A DUF2267 domain and an antibody Fv: which side chains suit the surface between them

The surface this antibody covers is built mostly from three helices and a short loop. One helix begins with a run of serines and continues into small, greasy residues. The next carries arginines among more greasy residues, and the third is rich in acid. A binder here meets polar, oily and charged ground side by side.

The target is a DUF2267 domain-containing protein from unclassified Nitrospirota: MKYDDFAQFVKERTRFRSDEDANRAISSVIELLGQRISSSQAVDIAAALPPEVRPYLMQRVQTPEAEPFALEKFLSAVGERTGVDRAAAGEQARAVLSVVGEWLPREELRDTLAQLPNEMRGFFEWMKKAA

The starting antibody, heavy chain (HC) and light chain (LC): VH: EVQLVESGGGLIQPGGSLRLSCVVSGFTVGRAIMSWIRQAPGKGLEWVSVIIPDGFTLYADSVKGRFTISRDSSQNTLYLQMNSLRAEDTAVYYCARRRRGFDAWGQGTLVTVSS VL: DIQMTQSPSPLSASVGDRVTITCQASQDIKNKLNWYQQKPGKAPKLLIHDANKLQAGVPSRFSGSGSGTDFTFTISSLQPEDIATYYCQQNYDVPTTFGGGTKVEIK

Folding the sequences together gives this model.
């Protein structure tokens, strides 16, 4: 999958003020995903996703982080980078993760969903339905 | 039929260099997650390095800065450049494909680092 | 790094016996554990991935179970061709790591 196609599918799922804002939402959400999954799962997902998202997905593998973060920190980070409120940040996150879920092989999607914490499960319900 | 064939092993003095090759048939090396895994004589298995389809690489700490994984998609071949070799690098080196595990392996090539 | 501890090692059993090998991870690895068979002078062969999923062409006498930190590999009825060393491998975090191996011998 080429990044331009990935980004276009994301933009079809929710509105962005600009392509630059869409790209920021993609990088933010992918970075969050990488911080919530194991480093081997990140390697597996990176092989299936566009190379342009790899630096954000793999950040923890190359520079280990001390702790996972809660859903509220994720939504705040998305909203800050894209200049939108929490509800819009939630819709942007859902848009990005739904495209990830459609592109991943079924088993990789299942493994990814199994690693997400319970407090995020309801928010990412689309991914669980796709599994 | 999937086949992986390693070559390039041998006897080398500490500080020396070797390049291992793994010729692949039955799948495209550039579309796979490929790894080098080693086994010291009489010992267990140790992961060395991985390369993914976009060329991103990771290394075990024990080899980081000395070893380089690469591939040539036109020749369907995986490589391991090993520099500044040490006695503890002595092992059989396997190339392997990673899917839901390492599901295809070569038969290995022996590297002996000895003064 | 995640440490993988296998037991027993070694293991002797008779043809037809039920053989059980355990593997313990130093932290929760979910179901990201694989089992390999290695015969002398040969490369390892993947038997089981993701704790309990049997590879195609692997005999049904082989099985795996467990999640989290404690995993079990079972040969329901040991055959002469099962003489080998068996390794577990976590595929949860980089670097992926292997257990120390369990050499299975026939009495």
């Amino acid at each position: 999958m080429k990044y331009d196609d990935f980004a276009q599918f994301v933009k079809e799922r929710t509105r962005f003020r600009s392509d630059e804002d869409a790209n920021r939402a993609i990088s933010s959400v992918i970075e969050l995903l990488g911080q919530r999954i194991s480093s081997s799962q990140a390697v597996d997902i990176a092989a299936a996703l566009p190379p342009e998202v790899r630096p954000y997905l793999m950040q923890r593998v190359q520079t280990p982080e001390a702790e996972p973060f809660a859903l509220e920190k994720f939504l705040s980070a998305v909203g800050e980078r894209t200049g939108v409120d929490r509800a819009a940040a939630g819709e942007q996150a859902r848009a990005v993760l739904s495209v990830v879920g459609e592109w991943l092989p079924r088993e990789e999607l299942r493994d990814t969903l199994a690693q997400l914490p319970n407090e995020m499960r309801g928010f990412f319900e689309w991914m669980k339905k796709a599994a | 039929e999937v086949q992986l064939v390693e070559s390039g092993g041998g006897l080398i003095q500490p500080g020396g260099s070797l390049r291992l090759s793994c010729v692949v048939s039955g799948f495209t090396v550039g579309r796979a997650i490929m790894s080098w895994i080693r086994q010291a004589p009489g010992k267990g298995l140790e992961w060395v390095s991985v390369i993914i389809p976009d060329g991103f690489t990771l290394y075990a700490d024990s080899v980081k800065g000395r070893f380089t994984i690469s591939r040539d998609s036109s020749q369907n071949t995986l490589y391991l450049q090993m520099n500044s070799l040490r006695a503890e690098d002595t092992a059989v080196y396997y190339c392997a494909r990673r899917r839901r595990g390492f599901d295809a392996w070569g038969q290995g090539t022996l590297v002996t680092v000895s003064s | 790094d995640i440490q993988m501890t296998q037991s027993p090692s070694p293991l002797s059993a008779s043809v037809g016996d039920r053989v059980t090998i355990t593997c313990q991870a130093s932290q929760d690895i979910k179901n990201k554990l694989n089992w390999y068979q290695q015969k002398p002078g040969k490369a390892p062969k993947l038997l089981i991935h993701d704790a309990n999923k049997l590879q195609a062409g692997v005999p049904s006498r082989f099985s795996g179970s467990g999640s989290g930190t404690d995993f079990t590999f079972t040969i329901s009825s040991l055959q002469p061709e099962d003489i080998a060393t068996y390794y577990c491998q976590q595929n949860y975090d980089v670097p992926t790591t292997f257990g120390g191996g369990t050499k299975v011998e026939i009495k």

Residues are counted sequentially along each chain. Both the structures and the verdicts on binding come from a model's own judgment of the interface; nothing here is measured.

On the target, Ser38 to Gln41 form the polar edge, and Val43, Ala46, Ala47, Met58 and Val61 the oily center. Arg54 and Arg60 are basic, while Asp44, Glu107, Glu108 and Asp111 are acidic. In the starting model, CDR-H2 lies over the oily center, CDR-H3 points HC Arg98 and HC Arg100 at the acids, and CDR-L3 runs along the serines. Each mutant below is compared with the parent, meaning the best design so far.

A mutant carries LC Asp93Glu in CDR-L3, which keeps the acid but lengthens its side chain. How does it compare with the parent?

Prediction: The mutant is predicted to bind better, and it becomes the parent. LC Asp93 hydrogen-bonds to the side chain and backbone of target Ser39. LC Glu93 keeps both bonds, rests on target Ser38 and adds a salt bridge with target Arg60, despite coming near the like-charged target Glu65. The likely reason is that the longer acid can pair with the arginine.

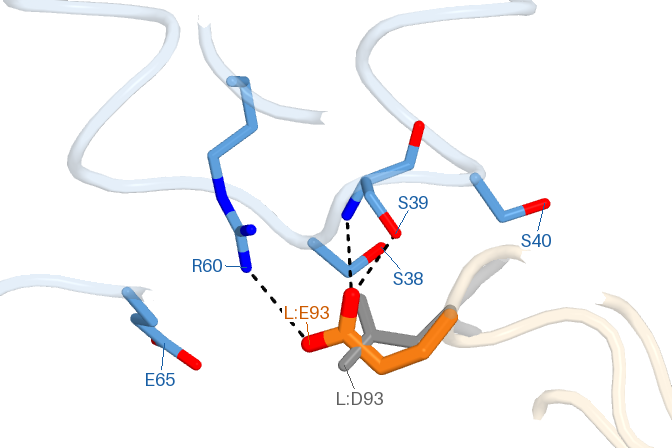
LC Asp93Glu with target Ser38, Ser39, Ser40, Arg60 and Glu65; the old side chain is gray, the new one orange and the target's residues blue. Throughout, dashed lines are the polar contacts of just the one model drawn; a bond that most other predictions lack is treated as absent in the text.

Next, HC Phe56Leu in CDR-H2 trades an aromatic ring for a smaller greasy side chain. Does this matter?

Prediction: The calculation sees little difference, and the parent stays. HC Phe56 packs against target Met58; HC Leu56 covers both Met58 and Arg54. Elsewhere, LC Tyr92 gains contact with target Gln115 while HC Arg98 loses target Val43. Presumably either greasy side chain is adequate here.

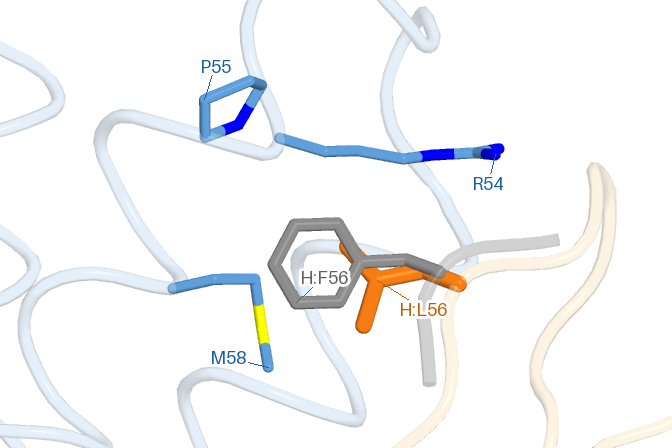
HC Phe56Leu with target Arg54, Pro55 and Met58.

Two edits now come together: HC Asp54Leu in CDR-H2 and HC Arg98Pro in CDR-H3. Both remove a charge. What follows?

Prediction: The modelled interface deteriorates, and the parent is kept. HC Leu54 still packs on target Pro51 and Arg54 but loses the salt bridge with Arg54. HC Pro98 makes no lasting contact, whereas HC Arg98 pairs with target Asp44, hydrogen-bonds to target Ser40 and packs on Val43. HC Arg100 also loses its salt bridge with target Glu108. Lost charge pairing probably hurts, but the two edits cannot be separated.

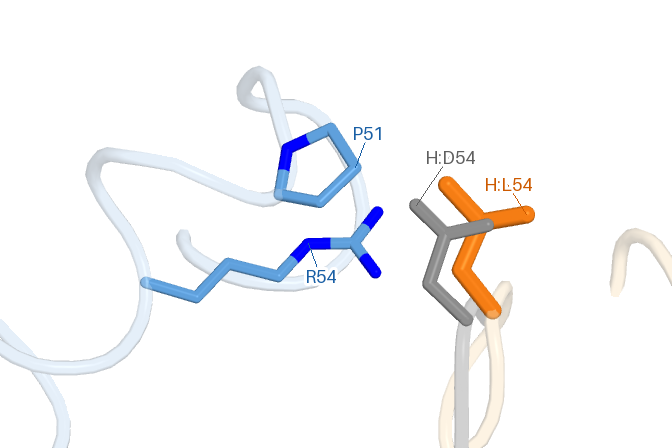
HC Asp54Leu with target Pro51 and Arg54.

HC Phe56Leu returns, this time with HC Gly101His in CDR-H3. Does the company change the result?

Prediction: The mutant is favored by the calculation and becomes the parent. HC Leu56 again covers target Arg54 and Met58, and HC His101, like the glycine before it, has no lasting contact with the target. HC Arg100 now packs on target Glu108, though near target Arg110, and the backbone of LC Tyr92 gains a hydrogen bond to target Ser40. Against that, HC Arg98 loses contacts with Ser40 and Val43, and LC Asn91 loses its bond to Ser40. Leu56 alone made no clear difference to this same parent, so the gain appears only with His101 present. The contacts do not show how it arises.

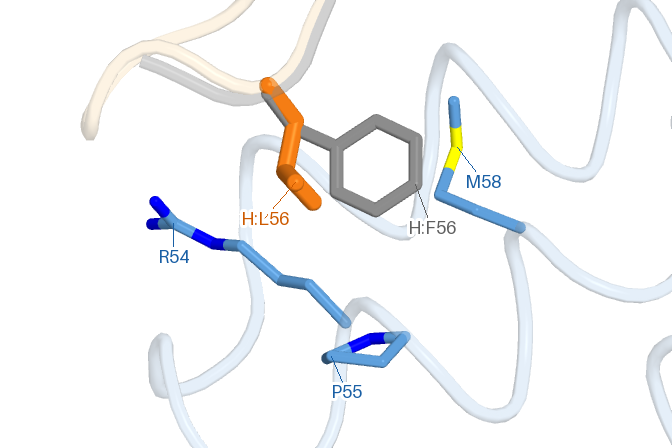
HC Phe56Leu with target Arg54, Pro55 and Met58.

The next mutant pairs HC Ala32Ser in CDR-H1 with LC Asn91Asp in CDR-L3. One edit adds a hydroxyl, the other a negative charge. Is either felt?

Prediction: The pair is predicted to bind about as well as the parent, which stays. Position 32 of the HC does not engage the target before or after. LC Asn91 only grazes target Ser40, while LC Asp91 hydrogen-bonds to it through both backbone and side chain. In exchange, LC Lys32 loses its salt bridge with target Asp111 and LC Glu93 its packing on Ser38. Gains and losses may simply offset.

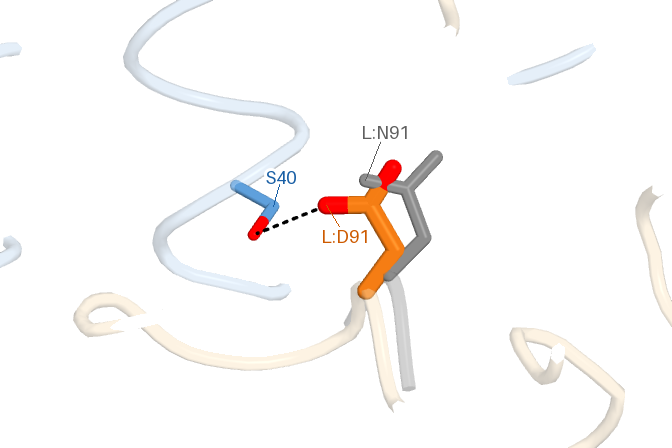
LC Asn91Asp with target Ser40.

A single edit, HC Arg100Asp in CDR-H3, reverses a charge. How much does the sign matter?

Prediction: A great deal; the mutant is far less likely to bind, by the model, and is dropped. HC Arg100 packs on target Glu107 and Glu108 and forms a salt bridge with Asp111. HC Asp100 instead sits close to target Asp44, Glu107, Glu108 and Asp111, all acids. New hydrogen bonds to target Ser40 from HC Arg98 and LC Asn91 do not compensate. Repulsion between like charges is the natural inference, and with only one edit the effect belongs to it.

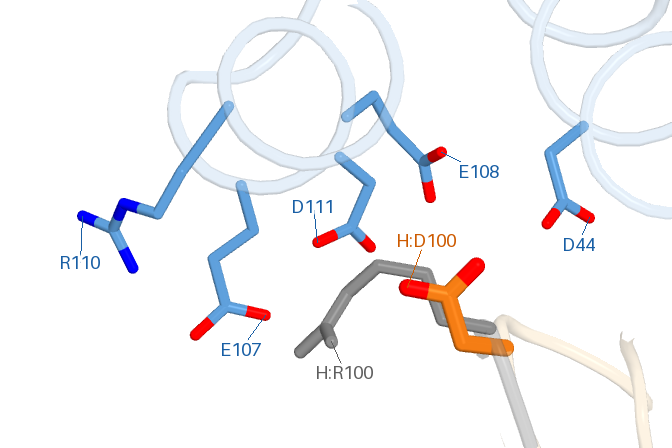
HC Arg100Asp with target Asp44, Glu107, Glu108, Arg110 and Asp111.

HC Pro53Ser in CDR-H2 is combined with LC Tyr92Asn in CDR-L3, making both side chains smaller or more polar. Will the surface accept them?

Prediction: The predicted effect is negative, and the parent remains. HC Pro53 packs on target Ala47 and bonds to Arg54 through its backbone; HC Ser53 keeps only a side-chain hydrogen bond to Arg54. LC Asn92 retains backbone bonds to target Ser38 and Ser40 but loses the packing of Tyr92 on Ser38. Nearby, HC Asp54 lets go of target Pro51 and Arg54, although HC Ile33 and HC Ile52 gain Val43. Reduced packing is a plausible cause, shared between two edits.

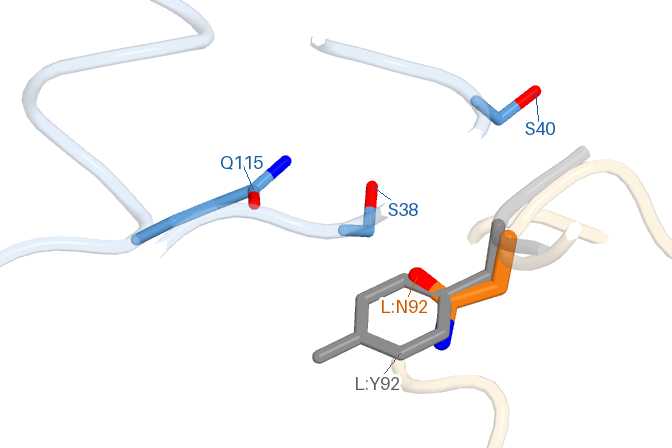
LC Tyr92Asn with target Ser38, Ser40 and Gln115.

Now HC Arg98Lys in CDR-H3 swaps one base for another, alongside LC Asn91Ile in CDR-L3, which swaps polar for greasy. What is the net effect?

Prediction: There is none to speak of, and the parent stands. HC Lys98 keeps the salt bridge with target Asp44 and adds a hydrogen bond to Ser40. The backbone of LC Ile91 bonds to Ser40, while that of LC Tyr92 no longer does. Preserving the positive charge beside Asp44 probably helps the pair hold level.

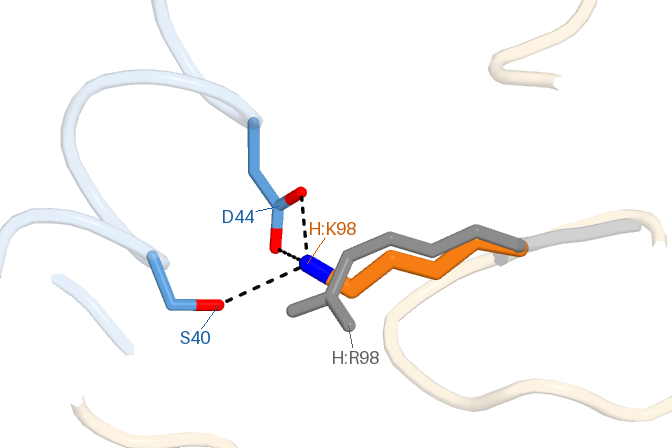
HC Arg98Lys with target Ser40 and Asp44.

HC Arg100Lys in CDR-H3 also keeps a positive charge, and comes with LC Tyr92Arg in CDR-L3. Is charge enough?

Prediction: Not in this pairing; the mutant is disfavored by the calculation and set aside. Yet HC Lys100 forms salt bridges with target Asp44, Glu108 and Asp111 and a hydrogen bond to Gln41, losing mainly the packing on Glu107. LC Arg92 still packs on target Ser38 but gives up one backbone bond to Ser40. Taken together, the contacts look no poorer than before, so they do not explain the drop.

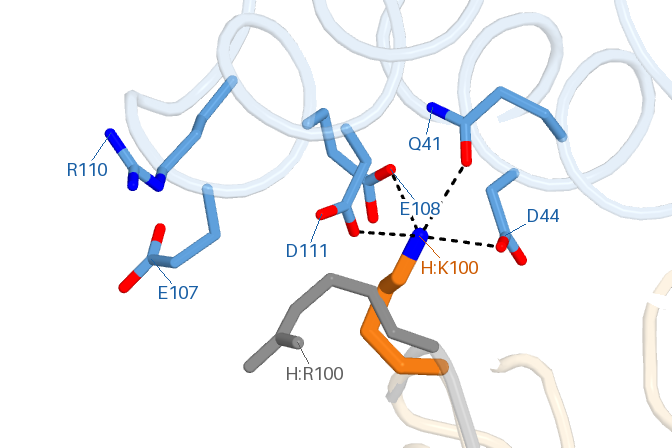
HC Arg100Lys with target Gln41, Asp44, Glu107, Glu108, Arg110 and Asp111.

Two neighboring edits in CDR-L3, LC Tyr92Ser and LC Val94Tyr, in effect move an aromatic ring two positions along. Does the loop tolerate it?

Prediction: It does; predicted binding is about level, and the parent stays. LC Ser92 loses the packing on target Ser38 but keeps backbone bonding to the serines. LC Val94 packs on target Ser39 and Val61, and LC Tyr94 extends that to Ser40 and Val43. The larger side chain at 94 may make up for the smaller one at 92.

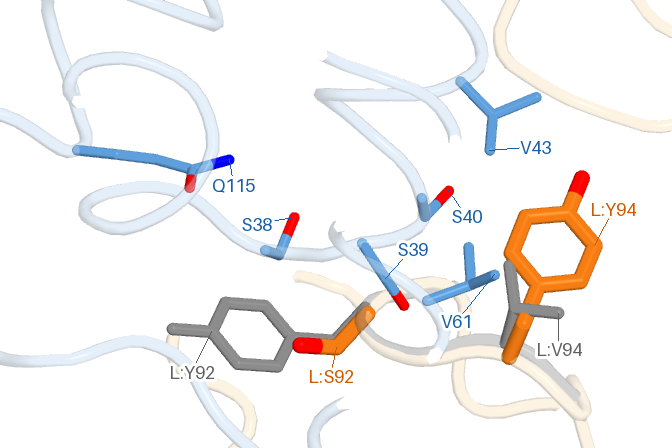
LC Tyr92Ser and LC Val94Tyr with target Ser38, Ser39, Ser40, Val43, Val61 and Gln115.

LC Lys32Ser in CDR-L1 and LC Glu93Ser in CDR-L3 replace two charged side chains, one basic and one acidic, with small polar ones. What happens?

Prediction: The modelled interface deteriorates sharply, and the parent is retained. LC Lys32 pairs with target Asp111, while LC Ser32 has no lasting contact. LC Glu93 pairs with target Arg60, packs on Ser38 and bonds to Ser39; LC Ser93 keeps only a hydrogen bond to Ser39. New bonds to target Ser40 from HC Arg98 and LC Asn91 do not rescue the design. Losing two salt bridges at once is the likely reason, with the shares unknown.

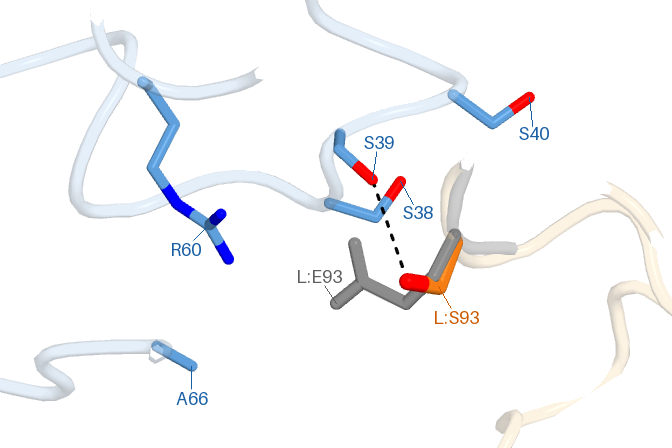
LC Glu93Ser with target Ser38, Ser39, Ser40, Arg60 and Ala66.

HC Arg100Gly in CDR-H3 deletes a side chain, while LC Lys32Phe in CDR-L1 replaces a base with an aromatic ring. Can the ring compensate?

Prediction: It cannot; the mutant is predicted to bind far worse and is not carried forward. HC Gly100 merely skims target Asp44 and Glu108, in place of the arginine's packing and its salt bridge with Asp111. LC Phe32 packs on target Asp111 and Gln115 but cannot pair with the acid. Two positive charges facing an acidic patch are gone, which probably accounts for much of the loss.

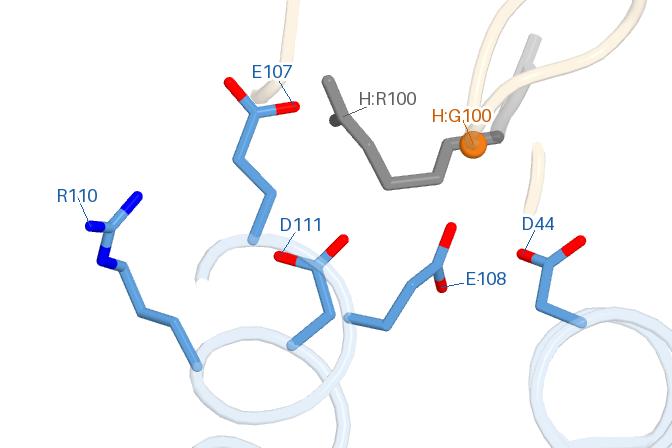
HC Arg100Gly with target Asp44, Glu107, Glu108, Arg110 and Asp111.

HC Pro53Tyr in CDR-H2 adds bulk, and HC Arg100Ala in CDR-H3 removes it along with a charge. Where does the balance fall?

Prediction: The mutant is less likely to bind, by the model, so the parent holds. HC Tyr53 packs on target Arg54 and Met58 rather than Ala47, HC Ile33 also leaves Ala47, and HC Asp54 loses Pro51 and Arg54. HC Ala100 has only a glancing contact with target Asp44. The missing arginine charge is a likely contributor, though Tyr53 may share the blame.

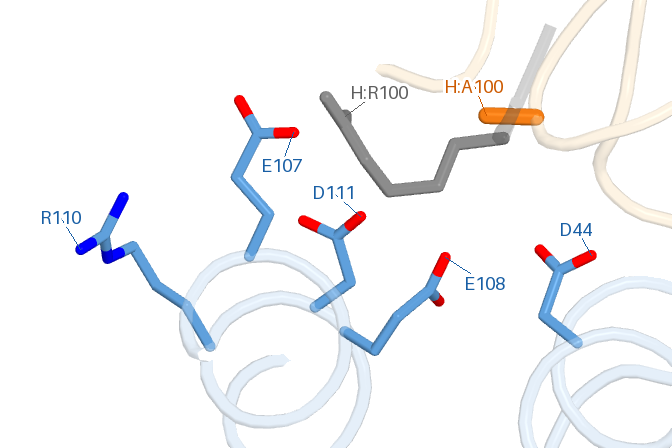
HC Arg100Ala with target Asp44, Glu107, Glu108, Arg110 and Asp111.

HC Arg98Lys comes back, now with HC Gly55Asp in CDR-H2, which adds an acid. Is this pairing different?

Prediction: The predicted effect is positive, and the mutant becomes the parent. HC Lys98 again pairs with target Asp44 and hydrogen-bonds to Ser40. HC Asp55, like Gly55, makes no lasting contact. HC Ile52 gains target Ala47 and LC Asn91 gains bonds to Ser40, while HC Asp54 loses its salt bridge with target Arg54. Lys98 beside LC Ile91 brought no gain, but neither edit here was tried alone, so the credit stays shared. The contacts give Asp55 no visible role.

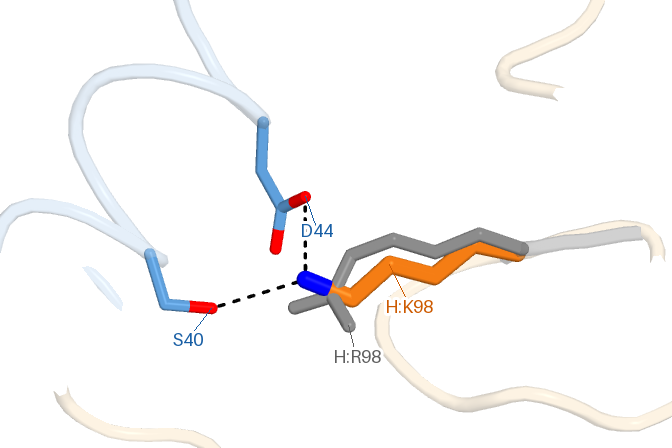
HC Arg98Lys with target Ser40 and Asp44.

HC Ile52Asn and HC Leu58Val, both in CDR-H2, make one greasy side chain polar and another shorter. How does the oily center respond?

Prediction: The mutant is predicted to bind worse, and the parent stays. HC Ile52 packs on target Ala46, Ala47 and Met58; HC Asn52 keeps only Met58 and adds a hydrogen bond to the backbone of Val43. HC Val58 holds target Val61 but loses Met58. A polar group among greasy neighbors, plus lost bulk, is a reasonable explanation for the pair.

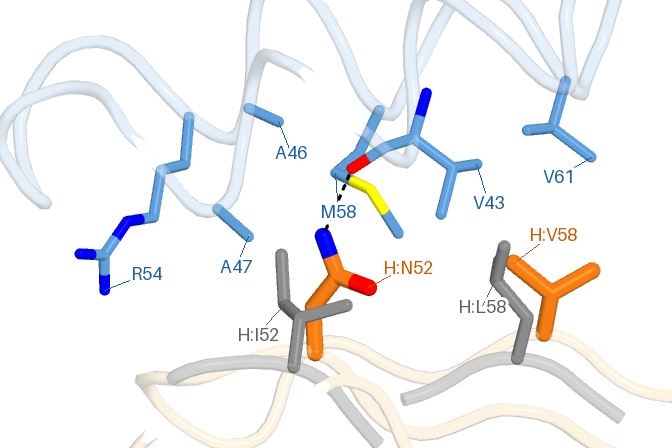
HC Ile52Asn and HC Leu58Val with target Val43, Ala46, Ala47, Arg54, Met58 and Val61.

HC Asp54Leu reappears, now with HC Leu58Met, also in CDR-H2. Does more greasy surface help?

Prediction: No; the calculation disfavors the mutant, and the parent is unchanged. HC Leu54 packs on target Pro51 just as HC Asp54 does. HC Met58 keeps target Met58 and Val61 and even adds Val43. The contacts therefore do not explain the loss.

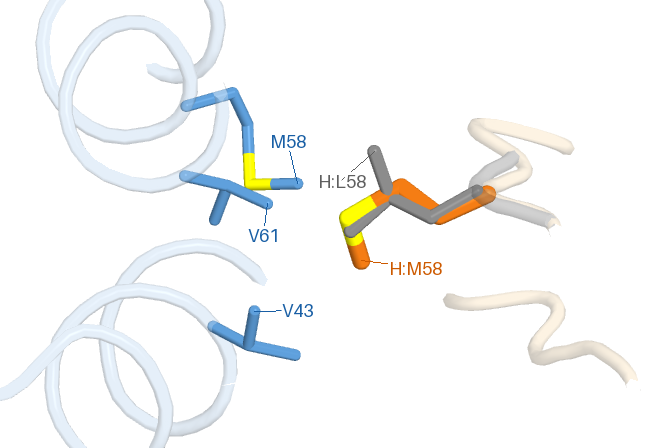
HC Leu58Met with target Val43, Met58 and Val61.

The parent now standing is the best design overall. It differs from the start by LC Asp93Glu and HC Phe56Leu, Gly101His, Gly55Asp and Arg98Lys, and is predicted to bind far better than the start.

The final antibody, HC and LC: VH: EVQLVESGGGLIQPGGSLRLSCVVSGFTVGRAIMSWIRQAPGKGLEWVSVIIPDDLTLYADSVKGRFTISRDSSQNTLYLQMNSLRAEDTAVYYCARKRRHFDAWGQGTLVTVSS VL: DIQMTQSPSPLSASVGDRVTITCQASQDIKNKLNWYQQKPGKAPKLLIHDANKLQAGVPSRFSGSGSGTDFTFTISSLQPEDIATYYCQQNYEVPTTFGGGTKVEIK

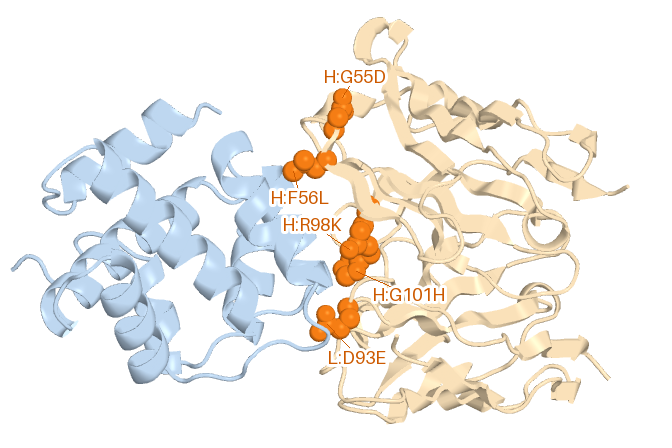
The whole final complex, with the target pale blue, the binder pale orange and the side chains that differ from the start shown as orange spheres.

What does this target want from a binder? The predictions favor matching each zone with its complement. Facing the acids of the third helix, HC 100 should be arginine. Aspartate alone is heavily penalized there, and glycine, alanine and lysine all appear in losing pairs, though each with a partner edit. HC 98 needs a base near target Asp44: lysine serves at least as well as arginine, while proline fell in a losing pair. LC 32 is best left as lysine, since both replacements came in badly losing pairs, but its own share is unproven.

Over the oily center, HC 52 and HC 58 are best kept as isoleucine and leucine, and HC 53 as proline. HC 56 accepts phenylalanine or leucine. HC 54 is best left as aspartate, because leucine lost in both pairs, although the final model lacks its salt bridge with target Arg54.

Along the serines, LC 93 should be glutamate, long enough to pair with target Arg60. LC 91 is tolerant. LC 92 is conditional: serine is acceptable alongside tyrosine at 94, whereas asparagine and arginine appeared in losing pairs. Above all, avoid placing acid against the third helix or stripping away the charges that pair across the interface. HC His101 and HC Asp55 came with gains that their contacts do not explain, so they are better treated as open questions than as rules.